Interviewer: The target is a bacterial methylated-DNA--protein-cysteine methyltransferase.

Target sequence: MFVVESPIGPLGVVVEGDVVVGVRFGAGPGTDTAHPASEQLRRYFTGELTDFTVPVEMRGGSEFERAVWAEIAKIPYGEMLTYGAIATALGDPGAARAVGTACNHNPVPVIVPCHRVVGAGGKMVGFGGGLERKRKLLELEARVALTRAWS

Starting binder: SIKKALKELIKLLKEVKKHKNDDDNEDEIDKYFFEFQKIERKIIREYKKKGKKKSKDYKQKLKDILLLILEFILGPEKGDDDIVDEVEKLLKD

The two are predicted to dock like this:
Amino acid sequence: MFVVESPIGPLGVVVEGDVVVGVRFGAGPGTDTAHPASEQLRRYFTGELTDFTVPVEMRGGSEFERAVWAEIAKIPYGEMLTYGAIATALGDPGAARAVGTACNHNPVPVIVPCHRVVGAGGKMVGFGGGLERKRKLLELEARVALTRAWS
Amino acid sequence: SIKKALKELIKLLKEVKKHKNDDDNEDEIDKYFFEFQKIERKIIREYKKKGKKKSKDYKQKLKDILLLILEFILGPEKGDDDIVDEVEKLLKD
């Protein structure tokens, strides 16, 4: 595990070779490393990168949780979906609460963008890293997406 | 049309100004942020359809105003009458 400094605090990044298998909020002090994920995270937080290309492996989780994470991965930069919209996309429109639980269990937040999932009317009801971190991620993406849409 | 979306934006801005002037309910910022993004996507869609015939100055003013509004919704500042006036200027173009 190595640590990447960010506007949302230090991020612990768990890798196996080139593959990212975990991201942890609020990591202790750590050292920078020359890894593609570290470079992409730095560029993400400066607004230079909108699409991660580093390999990711989602480990654990139920079949339902893995399906939720796959849907989350499709949400474009600067956009948001509701928990209910994801539940409907999975063919289970009554599963919004279970989608929320799956989002909180996302082992690779930021890179797999569970912060882009919100409650009805944009309500920020949960995030494994806390609501302030979620808001900061969405604000960053909104500013960058707006600037790029008009370029 | 872009004019319809700009009218929606003016309505949103007036609600945001009222909320900030009341000094209560900062938890509604997320609601306004979400509504702003819906209106912005509509403006982008309409601009791509018909707005390309507008001047380069119009495009730049629209971009600058949308960024200013985003910062107003997210920031701590209360009441900014100039934002509504700037959107109204674009509505007349």
């Amino acid at each position: 595990m190595f640590v990447v400094e960010s506007p949302i605090g230090p991020l612990g990044v768990v890798v196996e070779g080139d593959v990212v298998v975990g991201v942890r909020f609020g990591a202790g002090p750590g050292t920078d490393t020359a890894h593609p994920a570290s470079e992409q995270l730095r560029r993400y937080f400066t607004g230079e990168l909108t699409d991660f290309t580093v390999p990711v492996e989602m480990r654990g989780g139920s079949e339902f949780e893995r399906a939720v994470w796959a849907e989350i991965a499709k949400i474009p930069y600067g956009e948001m979906l509701t928990y209910g919209a994801i539940a409907t996309a999975l063919g289970d429109p009554g599963a919004a609460r279970a989608v929320g639980t799956a989002c909180n269990h996302n082992p690779v937040p930021v890179i797999v963008p569970c912060h882009r999932v919100v409650g009805a009317g944009g309500k920020m009801v949960g995030f494994g890293g806390g609501l302030e971190r979620k808001r900061k991620l969405l604000e960053l993406e909104a500013r960058v997406a707006l600037t790029r849409a008009w370029s | 049309s872009i004019k319809k979306a700009l009218k929606e934006l003016i309505k949103l801005l007036k609600e945001v100004k009222k909320h900030k002037n009341d000094d209560d309910n900062e938890d509604e910022i997320d609601k306004y942020f979400f509504e702003f993004q819906k209106i912005e996507r509509k403006i982008i869609r309409e601009y791509k359809k018909k707005g390309k015939k507008k001047s380069k100055d119009y495009k730049q003013k629209l971009k600058d105003i949308l960024l200013l509004i985003l910062e107003f919704i997210l920031g701590p500042e209360k009441g900014d009458d100039d934002i509504v006036d700037e959107v109204e200027k674009l509505l007349k173009d």

Designer: Every structure and binding outcome here is computed, not measured.

Interviewer: The first trial mutates leucine 66 to arginine in binder helix 3, where it rests against target Leu146 and Trp150. True or false: predicted binding changes very little.

Designer: False; it deteriorates sharply, and no reliable pose emerges. A charge is probably poorly tolerated against these hydrophobic side chains. The starting design remains the reference, our best so far.

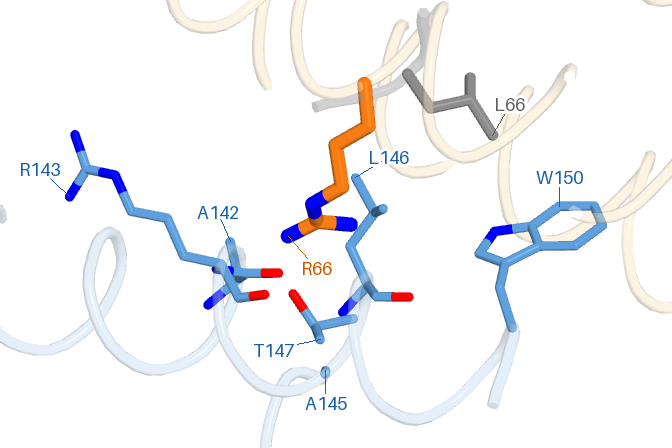
Leucine 66 to arginine, overlaid on the earlier pose near target Leu146 and Trp150, with the old side chain gray, the new orange and target residues blue. Each close-up shows one of several predicted models, with close polar atoms joined by dashes; the text goes by what most predictions agree on, which may be fewer bonds.

Interviewer: In binder helix 2, Phe34 touches target Met80, Val118, Gly121 and Gly122. Would phenylalanine 34 to tryptophan make predicted binding worse or better?

Designer: Better. Trp34 keeps those contacts and adds target Thr82, so the larger ring seems to cover these loops more fully. This becomes the reference.

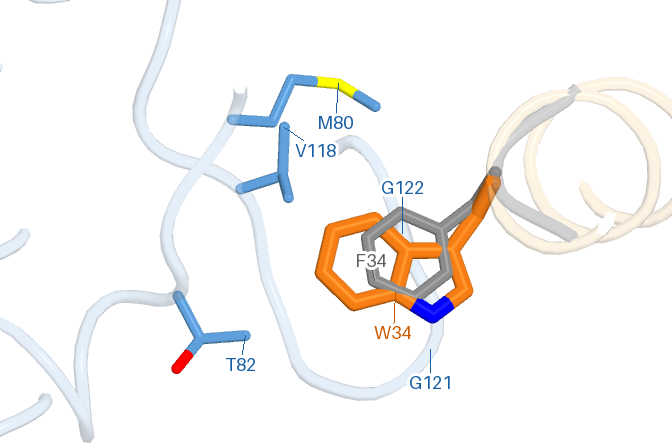
Phenylalanine 34 to tryptophan, with target Met80, Thr82, Val118, Gly121 and Gly122.

Interviewer: Next come isoleucine 43 to leucine and isoleucine 44 to valine, both against target Trp150. Is this variant predicted to bind more strongly than the reference?

Designer: Yes, and both mutations carry forward. Each still touches Trp150, while binder Glu40 gains a hydrogen bond to it, Lys59 gains one to the target's Ser151 backbone, and Phe33 reaches target Met124. The reshaped pair may let Trp150 settle better, though neither earns individual credit.

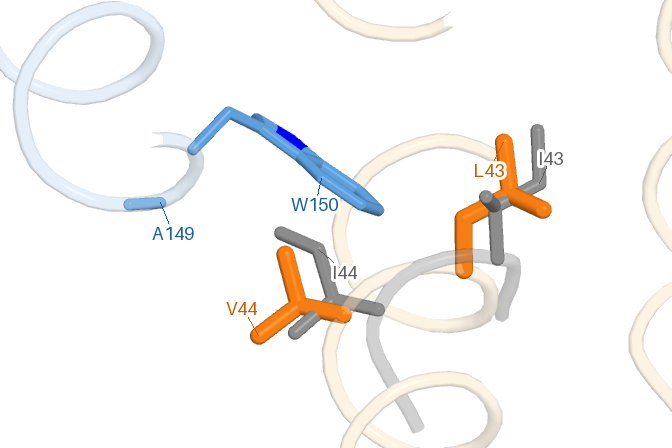
Isoleucine 43 to leucine and isoleucine 44 to valine, with target Ala149 and Trp150.

Interviewer: Take lysine 31 to proline, which grazes target Gly121, with leucine 66 to phenylalanine, against target Leu146 and Trp150. True or false: predicted binding barely moves.

Designer: False; it falls steeply. Pro31 grazes Gly121 and Gly122, Phe66 keeps both partners, and binder Phe33 loses target Met124. Proline may disrupt helix 2, or the ring may crowd its site; the trial cannot separate them.

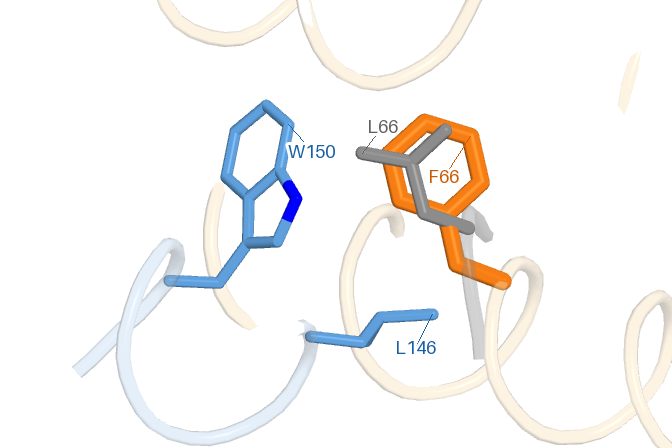
Leucine 66 to phenylalanine, with target Leu146 and Trp150.

Interviewer: Binder Glu40 touches target Leu146 and hydrogen-bonds to Trp150, which binder Leu62 also touches. Would glutamate 40 to lysine with leucine 62 to proline help or hurt predicted binding?

Designer: Hurt. Lys40 keeps Leu146 but lacks the hydrogen bond. Pro62 still meets Trp150, yet binder Leu43 loses it, and Lys59 loses its bond to target Ser151. The missing bonds or a proline-distorted helix 3 could be responsible.

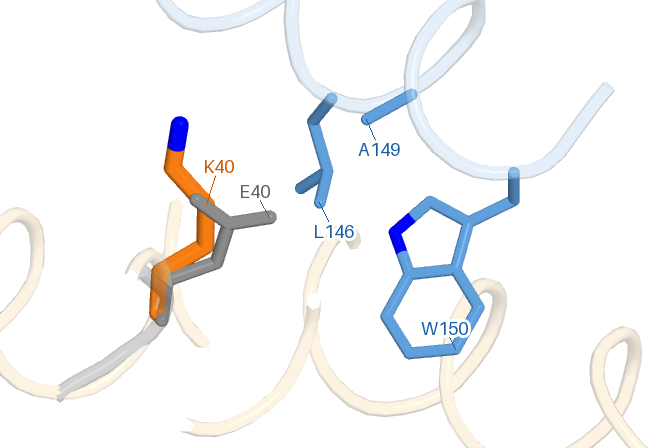
Glutamate 40 to lysine, with target Leu146, Ala149 and Trp150.

Interviewer: Now glutamate 40 to histidine, at that same site, joins leucine 74 to isoleucine, against target Glu139. Is this a stronger predicted binder?

Designer: Yes, and it becomes the reference. His40 retains Leu146 and the Trp150 hydrogen bond, and also packs against Trp150. Ile74 keeps Glu139, while binder Phe33 loses target Met124. A ring that both packs and hydrogen-bonds plausibly suits this spot, but Ile74 may contribute too.

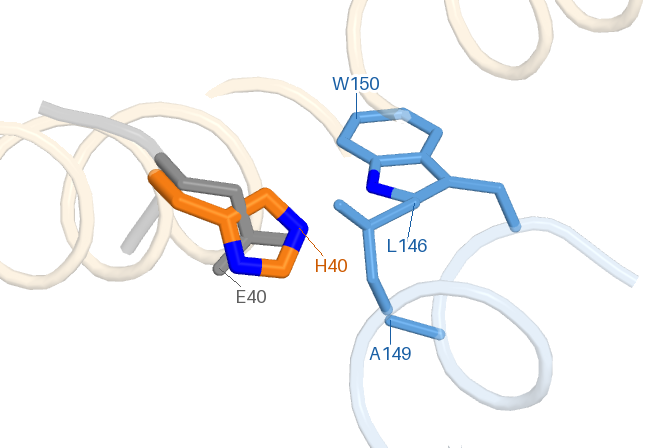
Glutamate 40 to histidine, with target Leu146, Ala149 and Trp150.

Interviewer: Binder Lys59 touches target Trp150 and bonds to the Ser151 backbone; Ile74 touches target Glu139. True or false: lysine 59 to arginine with isoleucine 74 to phenylalanine leaves predicted binding much the same.

Designer: True, so the reference stays. Arg59 bonds to the backbone of target Ala149, Trp150 and Ser151, and Phe74 keeps Glu139. Binder Glu71, however, loses its salt bridge to target Arg143, so gains and losses may cancel.

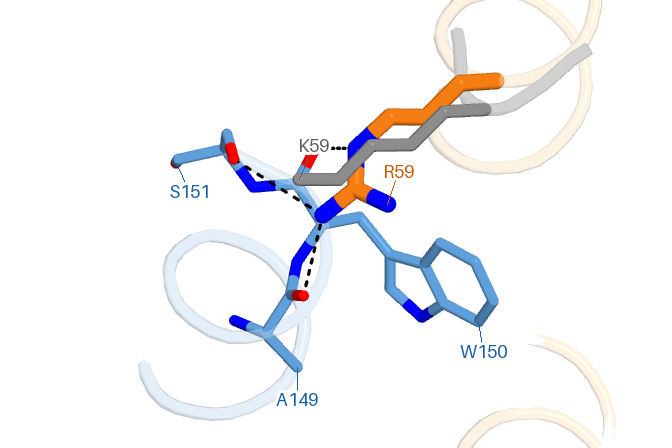
Lysine 59 to arginine, with target Ala149, Trp150 and Ser151.

Interviewer: Binder Arg41 brushes target Glu79, and Lys63 lies against target Thr147 and Trp150. Would arginine 41 to glutamine with lysine 63 to arginine be predicted worse or better?

Designer: Neither. Gln41 still brushes Glu79, and Arg63 keeps Trp150 but loses Thr147, apparently a dispensable contact.

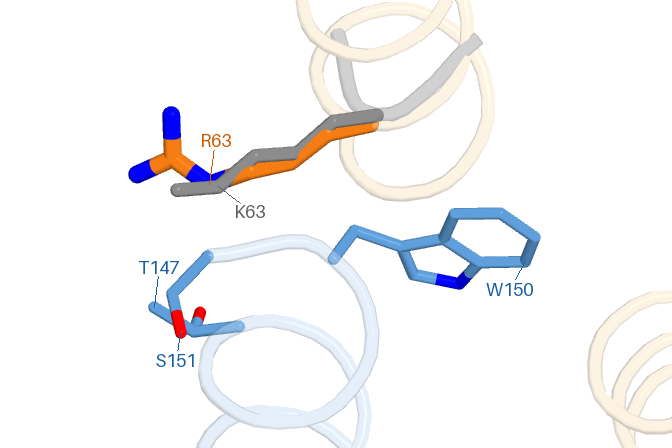
Lysine 63 to arginine, with target Thr147, Trp150 and Ser151.

Interviewer: Binder Ile29, in helix 2, has no lasting target contact. Does isoleucine 29 to tyrosine strengthen predicted binding?

Designer: No, it is equivalent. Tyr29 makes no lasting contact either. Binder Asp30 and Phe33 gain contacts with target Met124, without evident benefit.

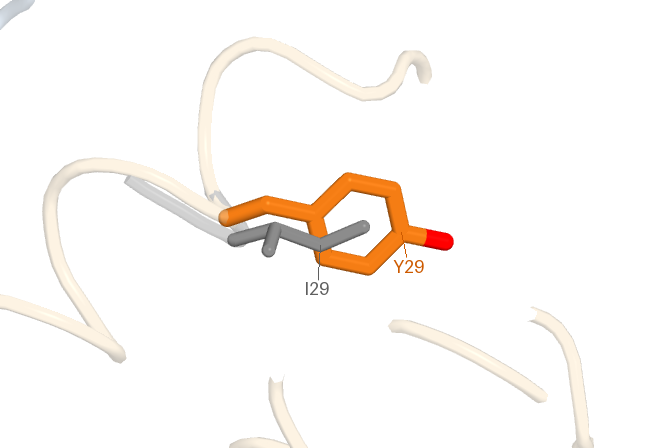
Isoleucine 29 to tyrosine, with no target residue close enough to draw.

Interviewer: Pair isoleucine 29 to tyrosine with glycine 79 to glutamine, in a binder loop. Neither original residue steadily touches the target. True or false: predicted binding changes little.

Designer: True. Gln79 makes no steady contact, while Tyr29 now meets target Arg135 and hydrogen-bonds to Glu139. Those contacts are absent with tyrosine alone, so they may be marginal.

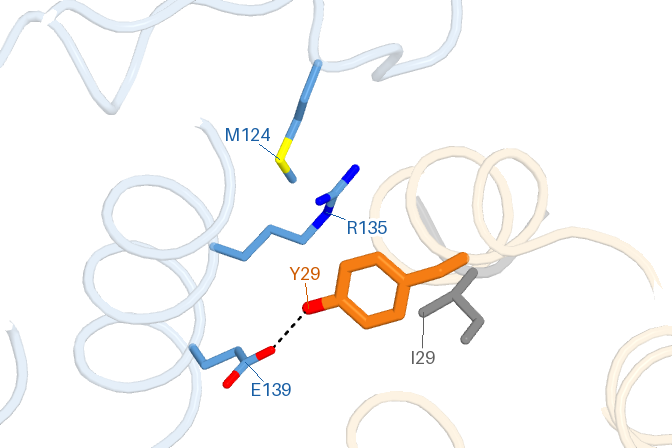
Isoleucine 29 to tyrosine, with target Met124, Arg135 and Glu139.

Interviewer: Binder Gln37 hydrogen-bonds to the target's Gly78 backbone and touches Met80. Would glutamine 37 to asparagine worsen or improve predicted binding?

Designer: Neither. The shorter Asn37 keeps Met80 but loses the bond. Binder Arg41 gains a salt bridge with target Glu79, which may compensate.

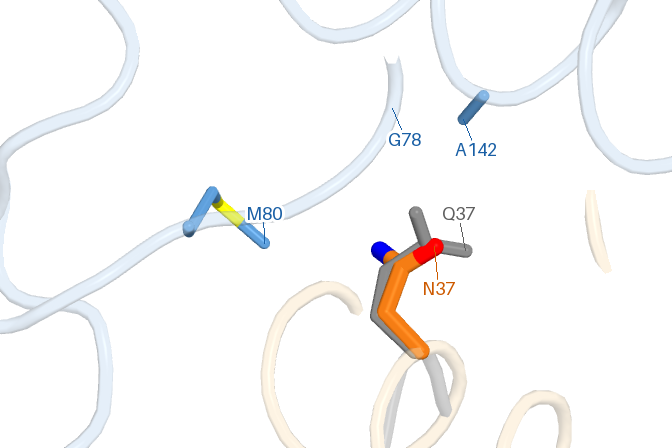
Glutamine 37 to asparagine, with target Gly78, Met80 and Ala142.

Interviewer: Combine isoleucine 29 to tyrosine, at a position without steady contact, and lysine 59 to arginine, beside target Trp150 and Ser151. Is that predicted to beat the reference?

Designer: No, it is level. Tyr29 again reaches target Arg135 and Glu139, and Arg59 repeats its backbone bonds. The contacts don't explain the tie, though exposed hydrogen bonds often merely replace bonds to water.

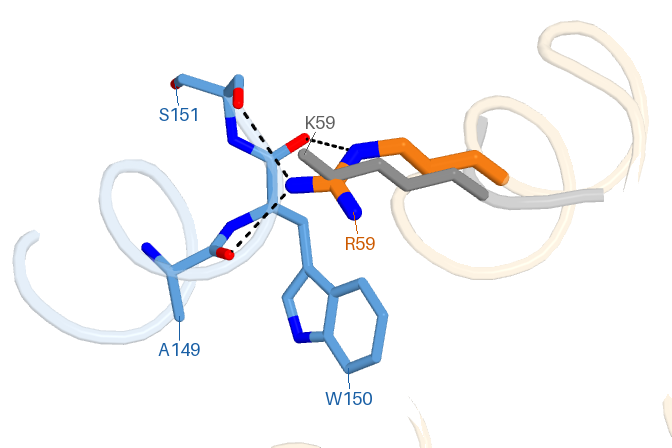
Lysine 59 to arginine, with target Ala149, Trp150 and Ser151.

Interviewer: Binder Glu86, in helix 4, has no steady target contact. True or false: glutamate 86 to lysine hardly alters predicted binding.

Designer: True. Lys86 has none either, so the charge reversal is probably too remote to matter.

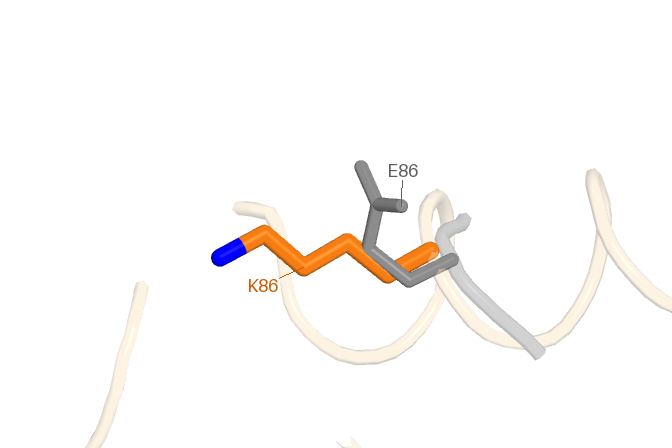
Glutamate 86 to lysine, with no target residue close enough to draw.

Interviewer: Binder Asp30 touches target Met124 and forms a salt bridge with Arg135; Gln37 meets target Gly78 and Met80. Would aspartate 30 to glutamate with glutamine 37 to arginine be predicted worse or better?

Designer: Worse. Glu30 shifts to target Val118, Gly119 and Lys134, forming its salt bridge with Lys134 instead. Arg37 keeps only Met80, and binder Trp34 loses target Gly121 and Gly122. The longer side chains may displace helix 2, but either mutation could be responsible.

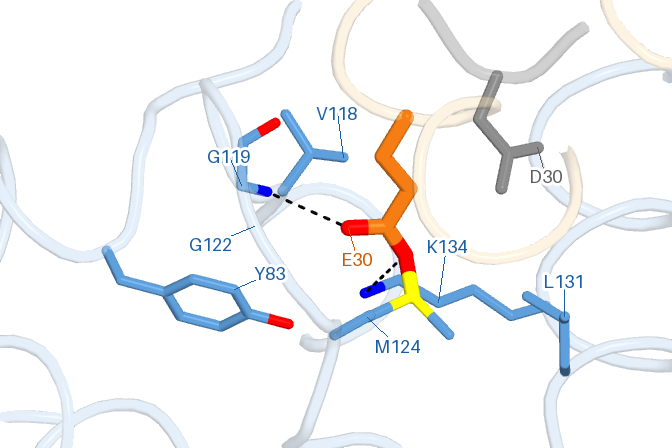
Aspartate 30 to glutamate, with target Val118, Gly119, Met124 and Lys134.

Interviewer: Binder Glu26 forms a salt bridge with target Arg135, and Leu66 rests on target Leu146 and Trp150. Does glutamate 26 to glutamine with leucine 66 to lysine strengthen predicted binding?

Designer: No, it is far weaker, with no dependable pose. Given the arginine result, a charge at 66 is the likelier cause, although neutralizing Glu26 may also cost something.

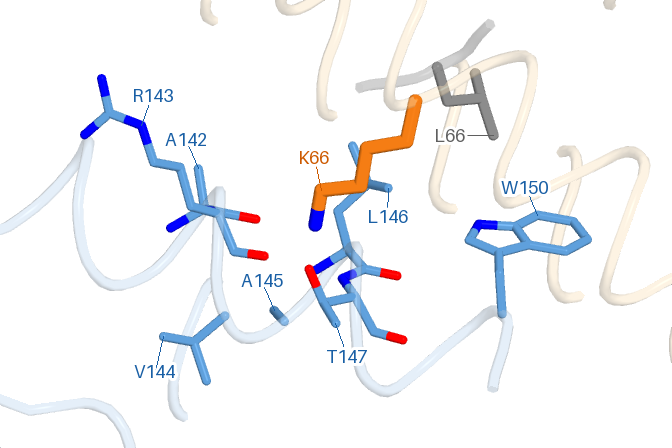
Leucine 66 to lysine, overlaid on the earlier pose near target Leu146 and Trp150.

Interviewer: Binder Glu46, in helix 2, makes no lasting target contact. True or false: glutamate 46 to aspartate has little predicted effect.

Designer: True. Asp46 keeps the charge and likewise stays clear of the target.

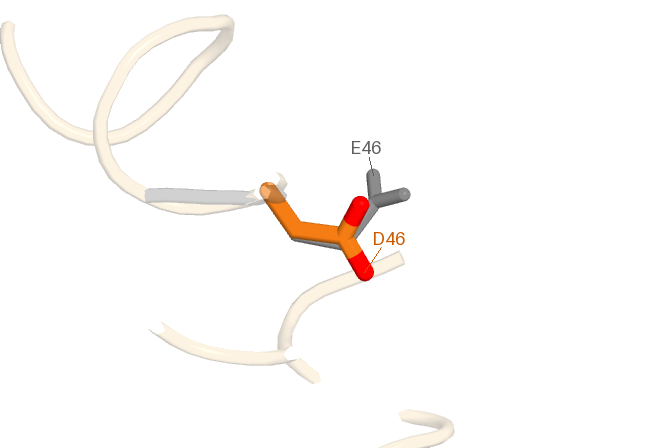
Glutamate 46 to aspartate, with no target residue close enough to draw.

Interviewer: Which design is best overall?

Designer: The reference carrying Trp34, His40, Leu43, Val44 and Ile74. Its modelled interface is confident, and its predicted binding is far better than the starting design's.

Final binder: SIKKALKELIKLLKEVKKHKNDDDNEDEIDKYFWEFQKIHRKLVREYKKKGKKKSKDYKQKLKDILLLILEFIIGPEKGDDDIVDEVEKLLKD

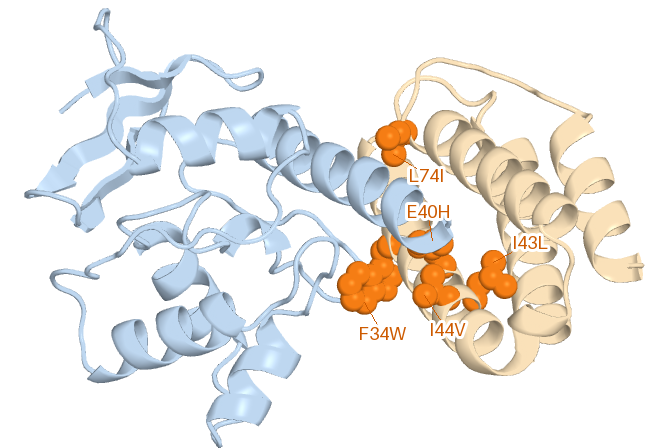
The final complex, with the target pale blue, the binder pale orange and side chains that differ from the start as orange spheres.

Interviewer: What does this target want from a binder?

Designer: The predictions favor a largely hydrophobic cradle around target Leu146 and Trp150, built from binder Phe36, Leu43, Val44, Tyr47, Leu62, Leu66, Leu67 and Leu70, with His40 both packing and hydrogen-bonding. They also favor tryptophan at 34 against the target loops around Met80 and Val118, with binder Phe33 alongside. The best model retains salt bridges from binder Glu26 and Asp30 to target Arg135, and from Glu71 to target Arg143, though none is tested alone.

The predictions argue for keeping leucine at 66 and especially against a positive charge there. Helical prolines, and lengthening residues 30 and 37 together, also look risky, although that evidence comes from paired mutations. Extra hydrogen bonds at the rim and changes away from the interface bring little predicted gain.